Designing an antibody Fv against a DPANN-group class IV adenylate cyclase

Target sequence: MAIETEAKIKINEKEFKNLIKILGKPVFFFQENIIYRLNNGMVRVREENGERIITFKGKRRKSKFKSRSEIEFKTDSGADTLRCFFESFGLSKPFIYSKRRANFNFGKCVVSLDILKGKDYFIEVEGKKENIEKCLKMLGLEKNKIEKRSYPEILQNINS

Starting Fv: VH: QVQLVQSGAEVKKPGASVKVSCKASGYIFTFNSMHWVRQAPGQGLEWMGETDRRSGSPTYNEKFKGKATMTRDTSTSTAYMELSSLRSEDTAVYYCTIRDNNNPSEDYWGQGTLVTVSS VL: DIVMTQTPLSLSVTPGQPASISCRSSQSLLFSDGLNLLEWYLQKPGQSPKLLIYKASNRGSGVPDRFSGSGSGTGFTLKISRVEAEDVGVYYCFQRRYLPHTFGGGTKLEIK

This is the structural model for those sequences.
Amino acid sequence: MAIETEAKIKINEKEFKNLIKILGKPVFFFQENIIYRLNNGMVRVREENGERIITFKGKRRKSKFKSRSEIEFKTDSGADTLRCFFESFGLSKPFIYSKRRANFNFGKCVVSLDILKGKDYFIEVEGKKENIEKCLKMLGLEKNKIEKRSYPEILQNINS
Amino acid sequence: QVQLVQSGAEVKKPGASVKVSCKASGYIFTFNSMHWVRQAPGQGLEWMGETDRRSGSPTYNEKFKGKATMTRDTSTSTAYMELSSLRSEDTAVYYCTIRDNNNPSEDYWGQGTLVTVSS
Amino acid sequence: DIVMTQTPLSLSVTPGQPASISCRSSQSLLFSDGLNLLEWYLQKPGQSPKLLIYKASNRGSGVPDRFSGSGSGTGFTLKISRVEAEDVGVYYCFQRRYLPHTFGGGTKLEIK
């Protein structure tokens, strides 16, 4: 089971355009997400770039950056089959959202620029903690507020 | 410049194992899953499986479950494929390959590793 | 598994003439975003495969414009408007819509 550690930061349009100058020309793709909440984490069904991916994320660890255990695998099972499968476990009323994402290698991190509906821009920097800190400094974001909420929480206006 | 450099050719006896390495240069390893493709002598290409770019979790073609074990080491930007209980029909060239998620017009292939299994 | 059937198995083409290779999948390769998850690769003699076409109709990096892909659903075509000597090799279609991902059997292109 791998550990995912990332910094998520809400950015404005000016910051977004500046980041593109630093990171290079983005290649955006659509990402569709279906989220099922669990007592001990969440399960996500994600469609992106012609792949369907199932992700389990465990409980959040207390830390400066978002950190949680993760299990992930691809599937070619149909969306209706997966919905019925999860409903059979009593997991109903999933949260569904989409976004546009562009990914970059930057330093020793994976950097993602996200555009949600309503012109909400975010950046995510994933990697080891020390590498995230270096990348944020190089991107000019070391003093920006770290968003601790997940996208479902942000979009549902849930305080974390 | 992105390169995938594979370990050298191997000659093995039936029943042995072999571990093929594939070292990625540059940033490409972190963003992309590593795929493995087999080509037996005079034959076409077969997709064997992949390792997830983040977790390293493998997804295998059912044909190769139990035969192949695919792993990755992010700290060295190296992917591995181990073939166990080798038989003569495992004689093939094995390729590692990446499709660039950030630039979908780009693909990268290792040079191939010939594994020869002979009694 | 999705069966990818290529025709012809081989073809011999006079330089400067067109060539056409067909690929048929046993199931639709159309994904929910309206894109067909079909690729074409060329393996030149003694070389690793190289992407020619992705998502059925988009040329890979550095691929000459004499190569074009078309089709949707279950039927796809690779066309070469004017075959050149460097086009010799084996052409493979490949689907990445379903697991396991599968290649077609290959089409060997030779110069007459």
């Amino acid at each position: 089971m791998a550990i995912e550690t990332e910094a998520k930061i809400k950015i404005n349009e000016k910051e977004f355009k500046n980041l593109i100058k630093i990171l290079g020309k983005p290649v955006f793709f659509f990402q569709e997400n279906i989220i099922y909440r669990l007592n001990n984490g969440m399960v996500r069904v994600r469609e992106e770039n012609g792949e369907r991916i199932i992700t389990f994320k465990g409980k959040r660890r207390k830390s400066k950056f978002k950190s949680r255990s993760e299990i992930e695998f691809k599937t070619d099972s149909g969306a209706d089959t997966l919905r019925c499968f999860f409903e059979s476990f009593g997991l109903s009323k999933p949260f569904i959202y989409s976004k546009r994402r562009a990914n970059f290698n930057f330093g020793k991190c994976v950097v993602s620029l996200d555009i949600l509906k309503g012109k909400d821009y975010f950046i995510e920097v994933e990697g080891k903690k020390e590498n995230i800190e270096k990348c944020l400094k190089m991107l000019g974001l070391e003093k920006n507020k770290i968003e601790k909420r997940s996208y479902p929480e942000i979009l549902q206006n849930i305080n974390s | 410049q992105v390169q995938l450099v594979q370990s050298g050719a191997e000659v093995k006896k039936p029943g042995a194992s072999v571990k093929v390495s594939c070292k990625a240069s540059g940033y490409i390893f972190t963003f992309n899953s590593m795929h493995w493709v087999r080509q037996a002598p005079g034959q076409g290409l077969e997709w064997m499986g992949e390792t997830d770019r983040r977790s390293g979790s493998p997804t295998y073609n059912e044909k190769f479950k139990g035969k192949a074990t695919m792993t990755r080491d992010t700290s060295t930007s190296t992917a591995y494929m181990e073939l166990s209980s080798l038989r003569s029909e495992d004689t093939a060239v094995y390729y590692c390959t990446i499709r660039d998620n950030n630039n979908p017009s780009e693909d990268y292939w290792g040079q191939g590793t010939l594994v020869t299994v002979s009694s | 598994d999705i069966v990818m059937t290529q025709t012809p198995l081989s073809l011999s083409v006079t330089p400067g003439q067109p060539a056409s290779i067909s690929c048929r999948s046993s199931q639709s390769l159309l994904f929910s975003d309206g894109l067909n998850l079909l690729e074409w690769y060329l393996q030149k003699p003694g070389q690793s495969p190289k992407l020619l076409i992705y998502k059925a109709s988009n040329r890979g990096s550095g691929v000459p414009d004499r190569f074009s892909g078309s089709g949707s659903g279950t039927g796809f075509t690779l066309k070469i408007s004017r075959v050149e000597a460097e086009d010799v090799g084996v052409y493979y279609c490949f689907q990445r819509r379903y697991l396991p991902h599968t290649f077609g059997g290959g089409t060997k292109l030779e110069i007459k």

The site on this adenylate cyclase consists of strands and adjoining loops. The starting heavy chain meets target residues E70, K74, N105, V110 and E126, while the light chain covers E47, G50, E51, R52 and D76. Binder residues carry the prefix H: (heavy) or L: (light), target residues carry none, and numbering is sequential along each chain. All structures and binding effects here are computed, so experiments might show something different.

1. Q: What does H:F31Y + H:R54L do to the starting design? A: The pair is predicted to diminish binding and is dropped. H:F31 in CDR-H1 originally rests against N105 and V110, and H:R54 in CDR-H2 forms salt bridges with E70 and E126. The variant cannot be placed reliably, so its contacts are unknown. Leucine cannot pair with glutamates, which is a plausible cost, but the tyrosine may also contribute.

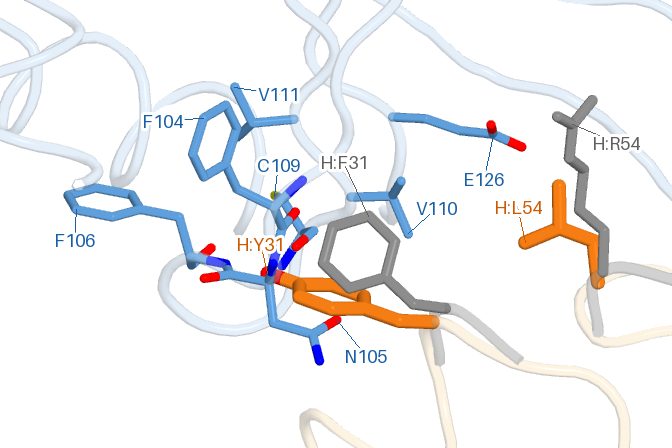
H:F31Y + H:R54L laid onto the earlier pose, with old side chains gray, new ones orange, and target residues, including N105, V110 and E126, blue. These views use one predicted model apiece and draw its polar contacts as dashes; only those that persist from model to model count as bonds in the text.

2. Q: How does H:R54S + L:S32T compare with the start? A: It is inferior by the score, so the starting design stays. Serine lacks the charge and reach that link H:R54 to E70 and E126. In CDR-L1, threonine adds a methyl group where L:S32 hydrogen-bonds to E47. The modelled placement is again uncertain, and neither mutation can be blamed alone.

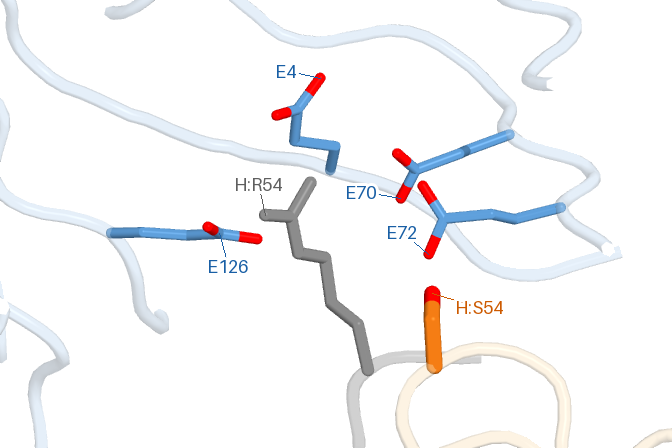
H:R54S with target residues E4, E70, E72 and E126.

3. Q: What follows from L:L37N in CDR-L1? A: This mutation is predicted to boost binding and is kept. Leucine simply lies against G50, whereas asparagine holds that contact and adds a hydrogen bond to the G50 backbone. Glycine leaves its backbone accessible, which probably suits a small polar partner.

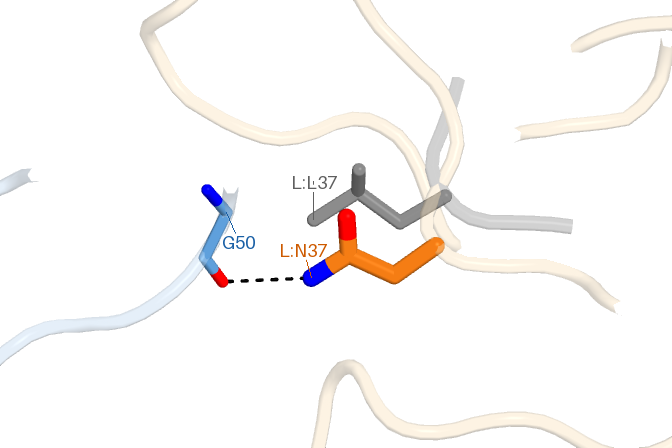
L:L37N with target residue G50.

4. Q: How does adding H:P104N + L:D33R turn out? A: The variant is superior by the score and becomes the best design so far. L:D33 only grazes G50, but the arginine lies against F30 and forms a salt bridge with E32. In CDR-H3, H:P104 has no steady contact, and the asparagine just brushes N49. Elsewhere, the H:N101 backbone bonds to target N103, H:N103 meets V27 and L:L35 meets G50. H:Y27 leaves N105, and K74 loses its packing with H:E50 and its hydrogen bond with L:H101. Better charge matching and a loop freed from proline could each help, but their effects cannot be separated.

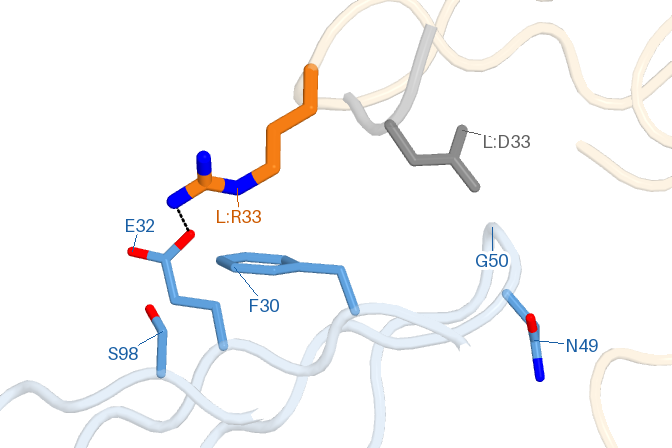
L:D33R with target residues including F30, E32 and G50.

5. Q: What is the effect of H:F31I? A: Predicted binding is about unchanged, and phenylalanine stays. Both side chains sit against V110, suggesting that this contact needs no aromatic ring. The lost K74 contacts return, while H:R54 stops packing against E70 and L:K55 against N49, so gains and losses may cancel.

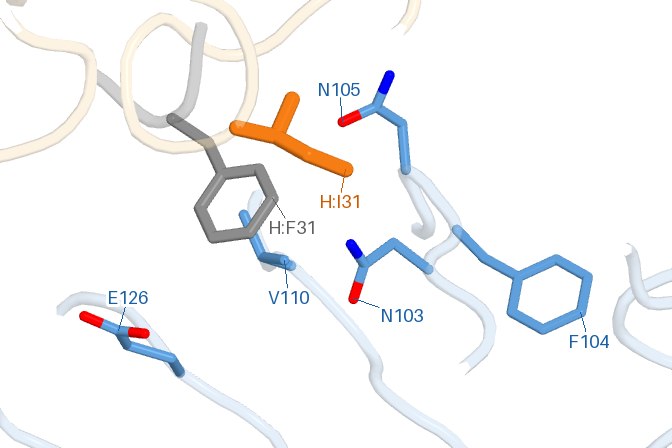
H:F31I with target residues including N103, N105 and V110.

6. Q: How does H:N104D fare? A: It is predicted to diminish binding and is not kept. Aspartate turns a glancing contact with N49 into a hydrogen bond, and H:Y27 returns to N105. However, H:N101 loses its backbone bond to target N103, H:N102 switches from that residue's backbone to its side chain, and H:N103 leaves V27. The disturbance along CDR-H3 may outweigh the new bond.

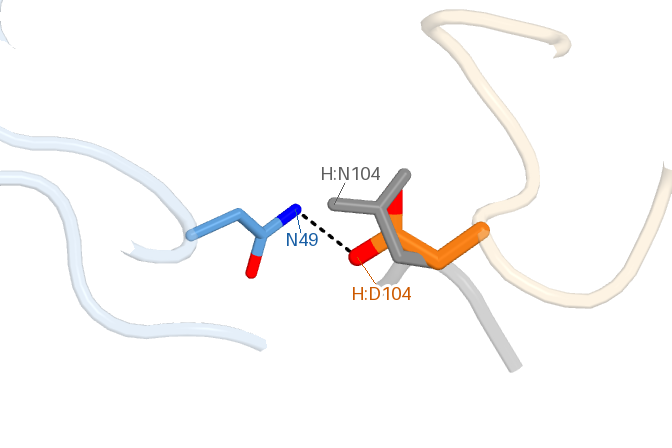
H:N104D with target residue N49.

7. Q: What happens with H:N104F + L:R97I? A: This variant is far inferior by the score and is discarded. L:R97 in CDR-L3 sits near the similarly charged R52, so a neutral replacement might seem helpful. It comes, though, with a bulky ring where H:N104 only skims N49. No dependable pose emerges, and the contacts cannot show which mutation is responsible.

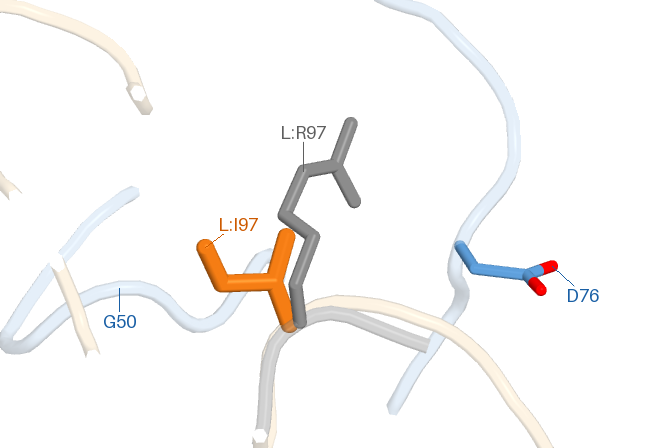
L:R97I with target residues G50 and D76.

8. Q: What does L:F31Y + L:R33N do in CDR-L1? A: It is predicted to diminish binding greatly, so neither mutation is kept. Beforehand, L:F31 nestles among E47, G50, E51 and R52, and L:R33 engages F30 and E32. Tyrosine's hydroxyl may fit poorly, and asparagine gives up arginine's charge and length. Both explanations are tentative because the variant has no trustworthy placement.

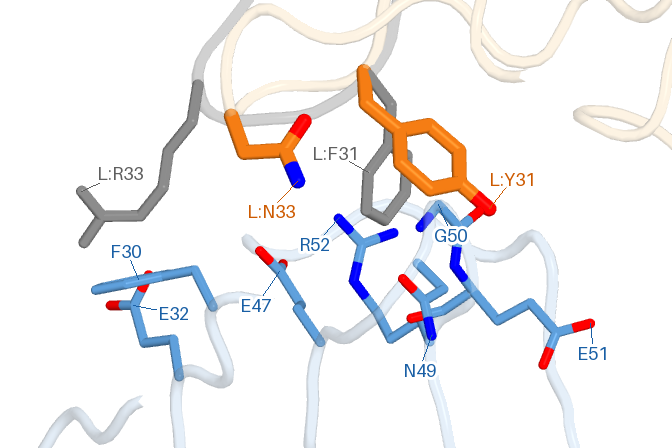
L:F31Y + L:R33N laid onto the earlier pose, with target residues including F30, E32, E47 and R52.

9. Q: How does H:N101R in CDR-H3 compare with the best design so far? A: It is superior by the score and is carried forward. Asparagine hydrogen-bonds to N105 and, through its backbone, to target N103. Arginine instead forms a salt bridge with E48 and a backbone hydrogen bond with N49. L:S32 also gains a bond to R52, and L:R97 one to the D76 backbone. A long, positive side chain appears to suit this acidic strand.

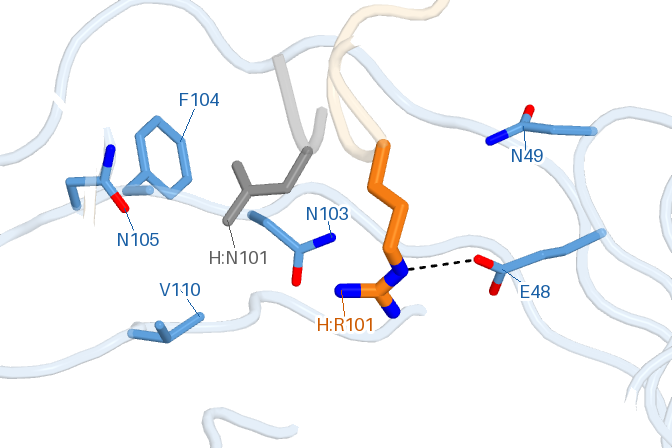
H:N101R with target residues including E48, N49, N103 and N105.

10. Q: What comes of H:R54Q? A: Binding is predicted to diminish, and arginine stays. Glutamine touches A2 and hydrogen-bonds to E70 and the E72 backbone, but the salt bridges with E70 and E126 disappear. L:R97 and L:Y98 also lose their contacts with D76. This single mutation suggests that neutral hydrogen bonds do not replace a positive charge among these glutamates.

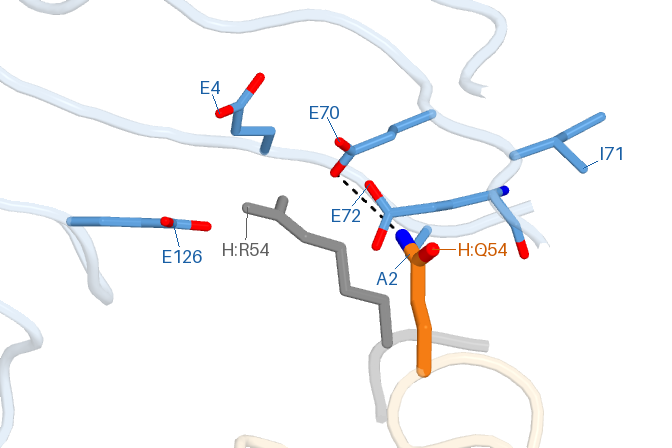
H:R54Q with target residues including A2, E70, E72 and E126.

11. Q: What about H:R53F, also in CDR-H2? A: It is inferior by the score and is set aside. Arginine forms a salt bridge with E72, whereas phenylalanine finds no stable partner. The bridge from H:R101 to E48 goes too, so lost charge pairing is the likely cause.

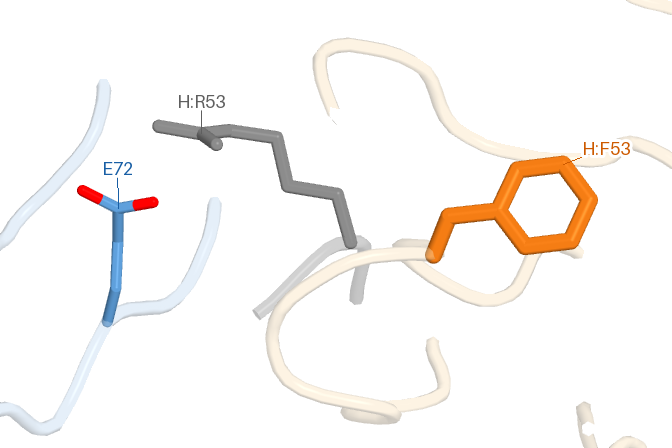
H:R53F with target residue E72.

12. Q: What does H:F31H change? A: It is predicted to boost binding and joins the best design so far. Phenylalanine now touches target N103 and V110, while histidine keeps only V110. A smaller, more polar ring may suit a patch bordered by asparagines, but the contacts do not explain the gain.

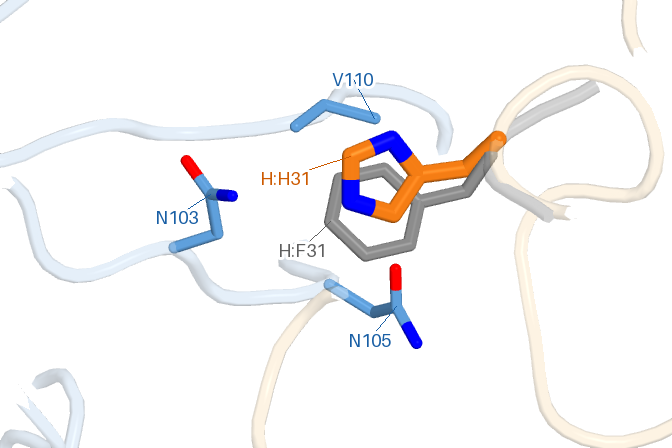
H:F31H with target residues N103, N105 and V110.

13. Q: How does H:R54Y + L:K55N perform? A: By the score it is far inferior, and it is dropped. Tyrosine trades the salt bridges with E70 and E126 for contact with A2. In CDR-L2, L:K55 lies against N49 and hydrogen-bonds to it, while the shorter asparagine makes no lasting contact. L:R96 gains a bond to the N49 backbone, but H:I28 leaves V110, L:S32 loses its bond to R52, and L:L35 leaves G50. Removing either positive side chain could contribute.

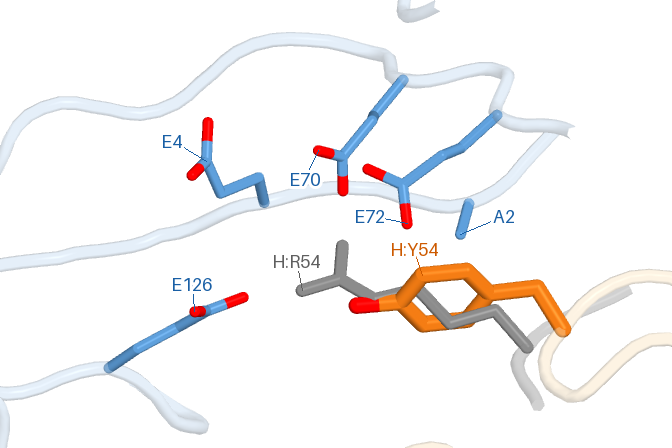
H:R54Y with target residues including A2, E70 and E126.

14. Q: What is the result of H:R53K + L:K55Y? A: The pair is predicted to diminish binding sharply and is not adopted. Lysine keeps the charge of H:R53 but only grazes I53 and E72, losing the salt bridge. The tyrosine stays against N49 and bonds to the backbones of N49 and G50, replacing the bond from L:K55 to the N49 side chain. The links from L:S32 to R52 and L:L35 to G50 are again lost. Arginine's reach may matter, although this variant does not isolate it.

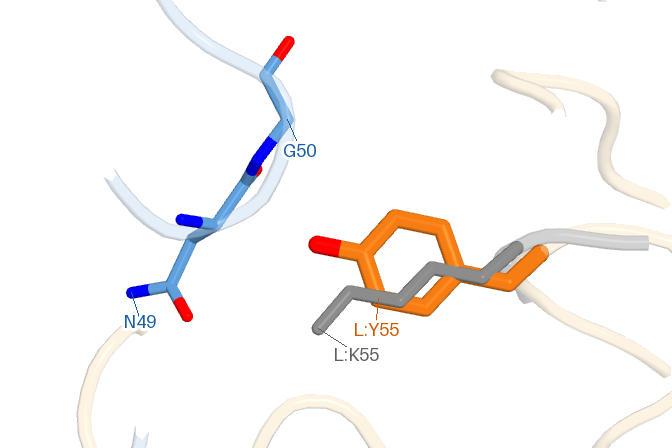
L:K55Y with target residues N49 and G50.

The best design overall carries H:F31H + H:N101R + H:P104N + L:D33R + L:L37N. It is far superior to the start by the score, and its interface is predicted with confidence.

Final Fv: VH: QVQLVQSGAEVKKPGASVKVSCKASGYIFTHNSMHWVRQAPGQGLEWMGETDRRSGSPTYNEKFKGKATMTRDTSTSTAYMELSSLRSEDTAVYYCTIRDRNNNSEDYWGQGTLVTVSS VL: DIVMTQTPLSLSVTPGQPASISCRSSQSLLFSRGLNNLEWYLQKPGQSPKLLIYKASNRGSGVPDRFSGSGSGTGFTLKISRVEAEDVGVYYCFQRRYLPHTFGGGTKLEIK

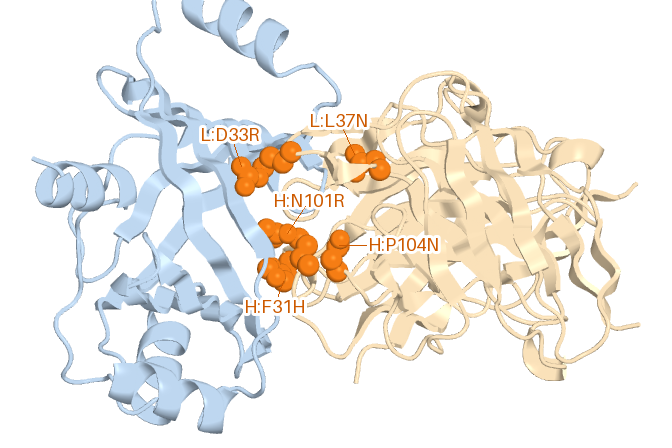
The whole final complex, with the target pale blue, the binder pale orange and the side chains that differ from the start as orange spheres.

The predictions favor arginines facing the target's glutamates: H:R53 at E72, H:R54 at E70 and E126, and H:R101 at E48. Single mutations support each. Salt bridges from H:E50 to K74 and L:R96 to E51, and the CDR-L3 contacts of L:Y98 and L:L99 with D76, are present but untested.

Around N49 and G50, the predictions favor close packing combined with hydrogen bonds, supplied by aromatic L:F31, small polar L:N37 and long L:K55. Of these, only L:N37 is tested alone. Histidine is preferred at H:31, beside V110. H:N104 and L:R33 are favored as a pair, although in the final model L:R33 rests on F30 without its E32 salt bridge.

The predictions disfavor neutral replacements for the CDR-H2 arginines and aspartate at H:104. They also disfavor the tested pairs that replace L:F31, L:S32, L:K55 or L:R97. A new hydrogen bond is best judged together with the contacts lost around it.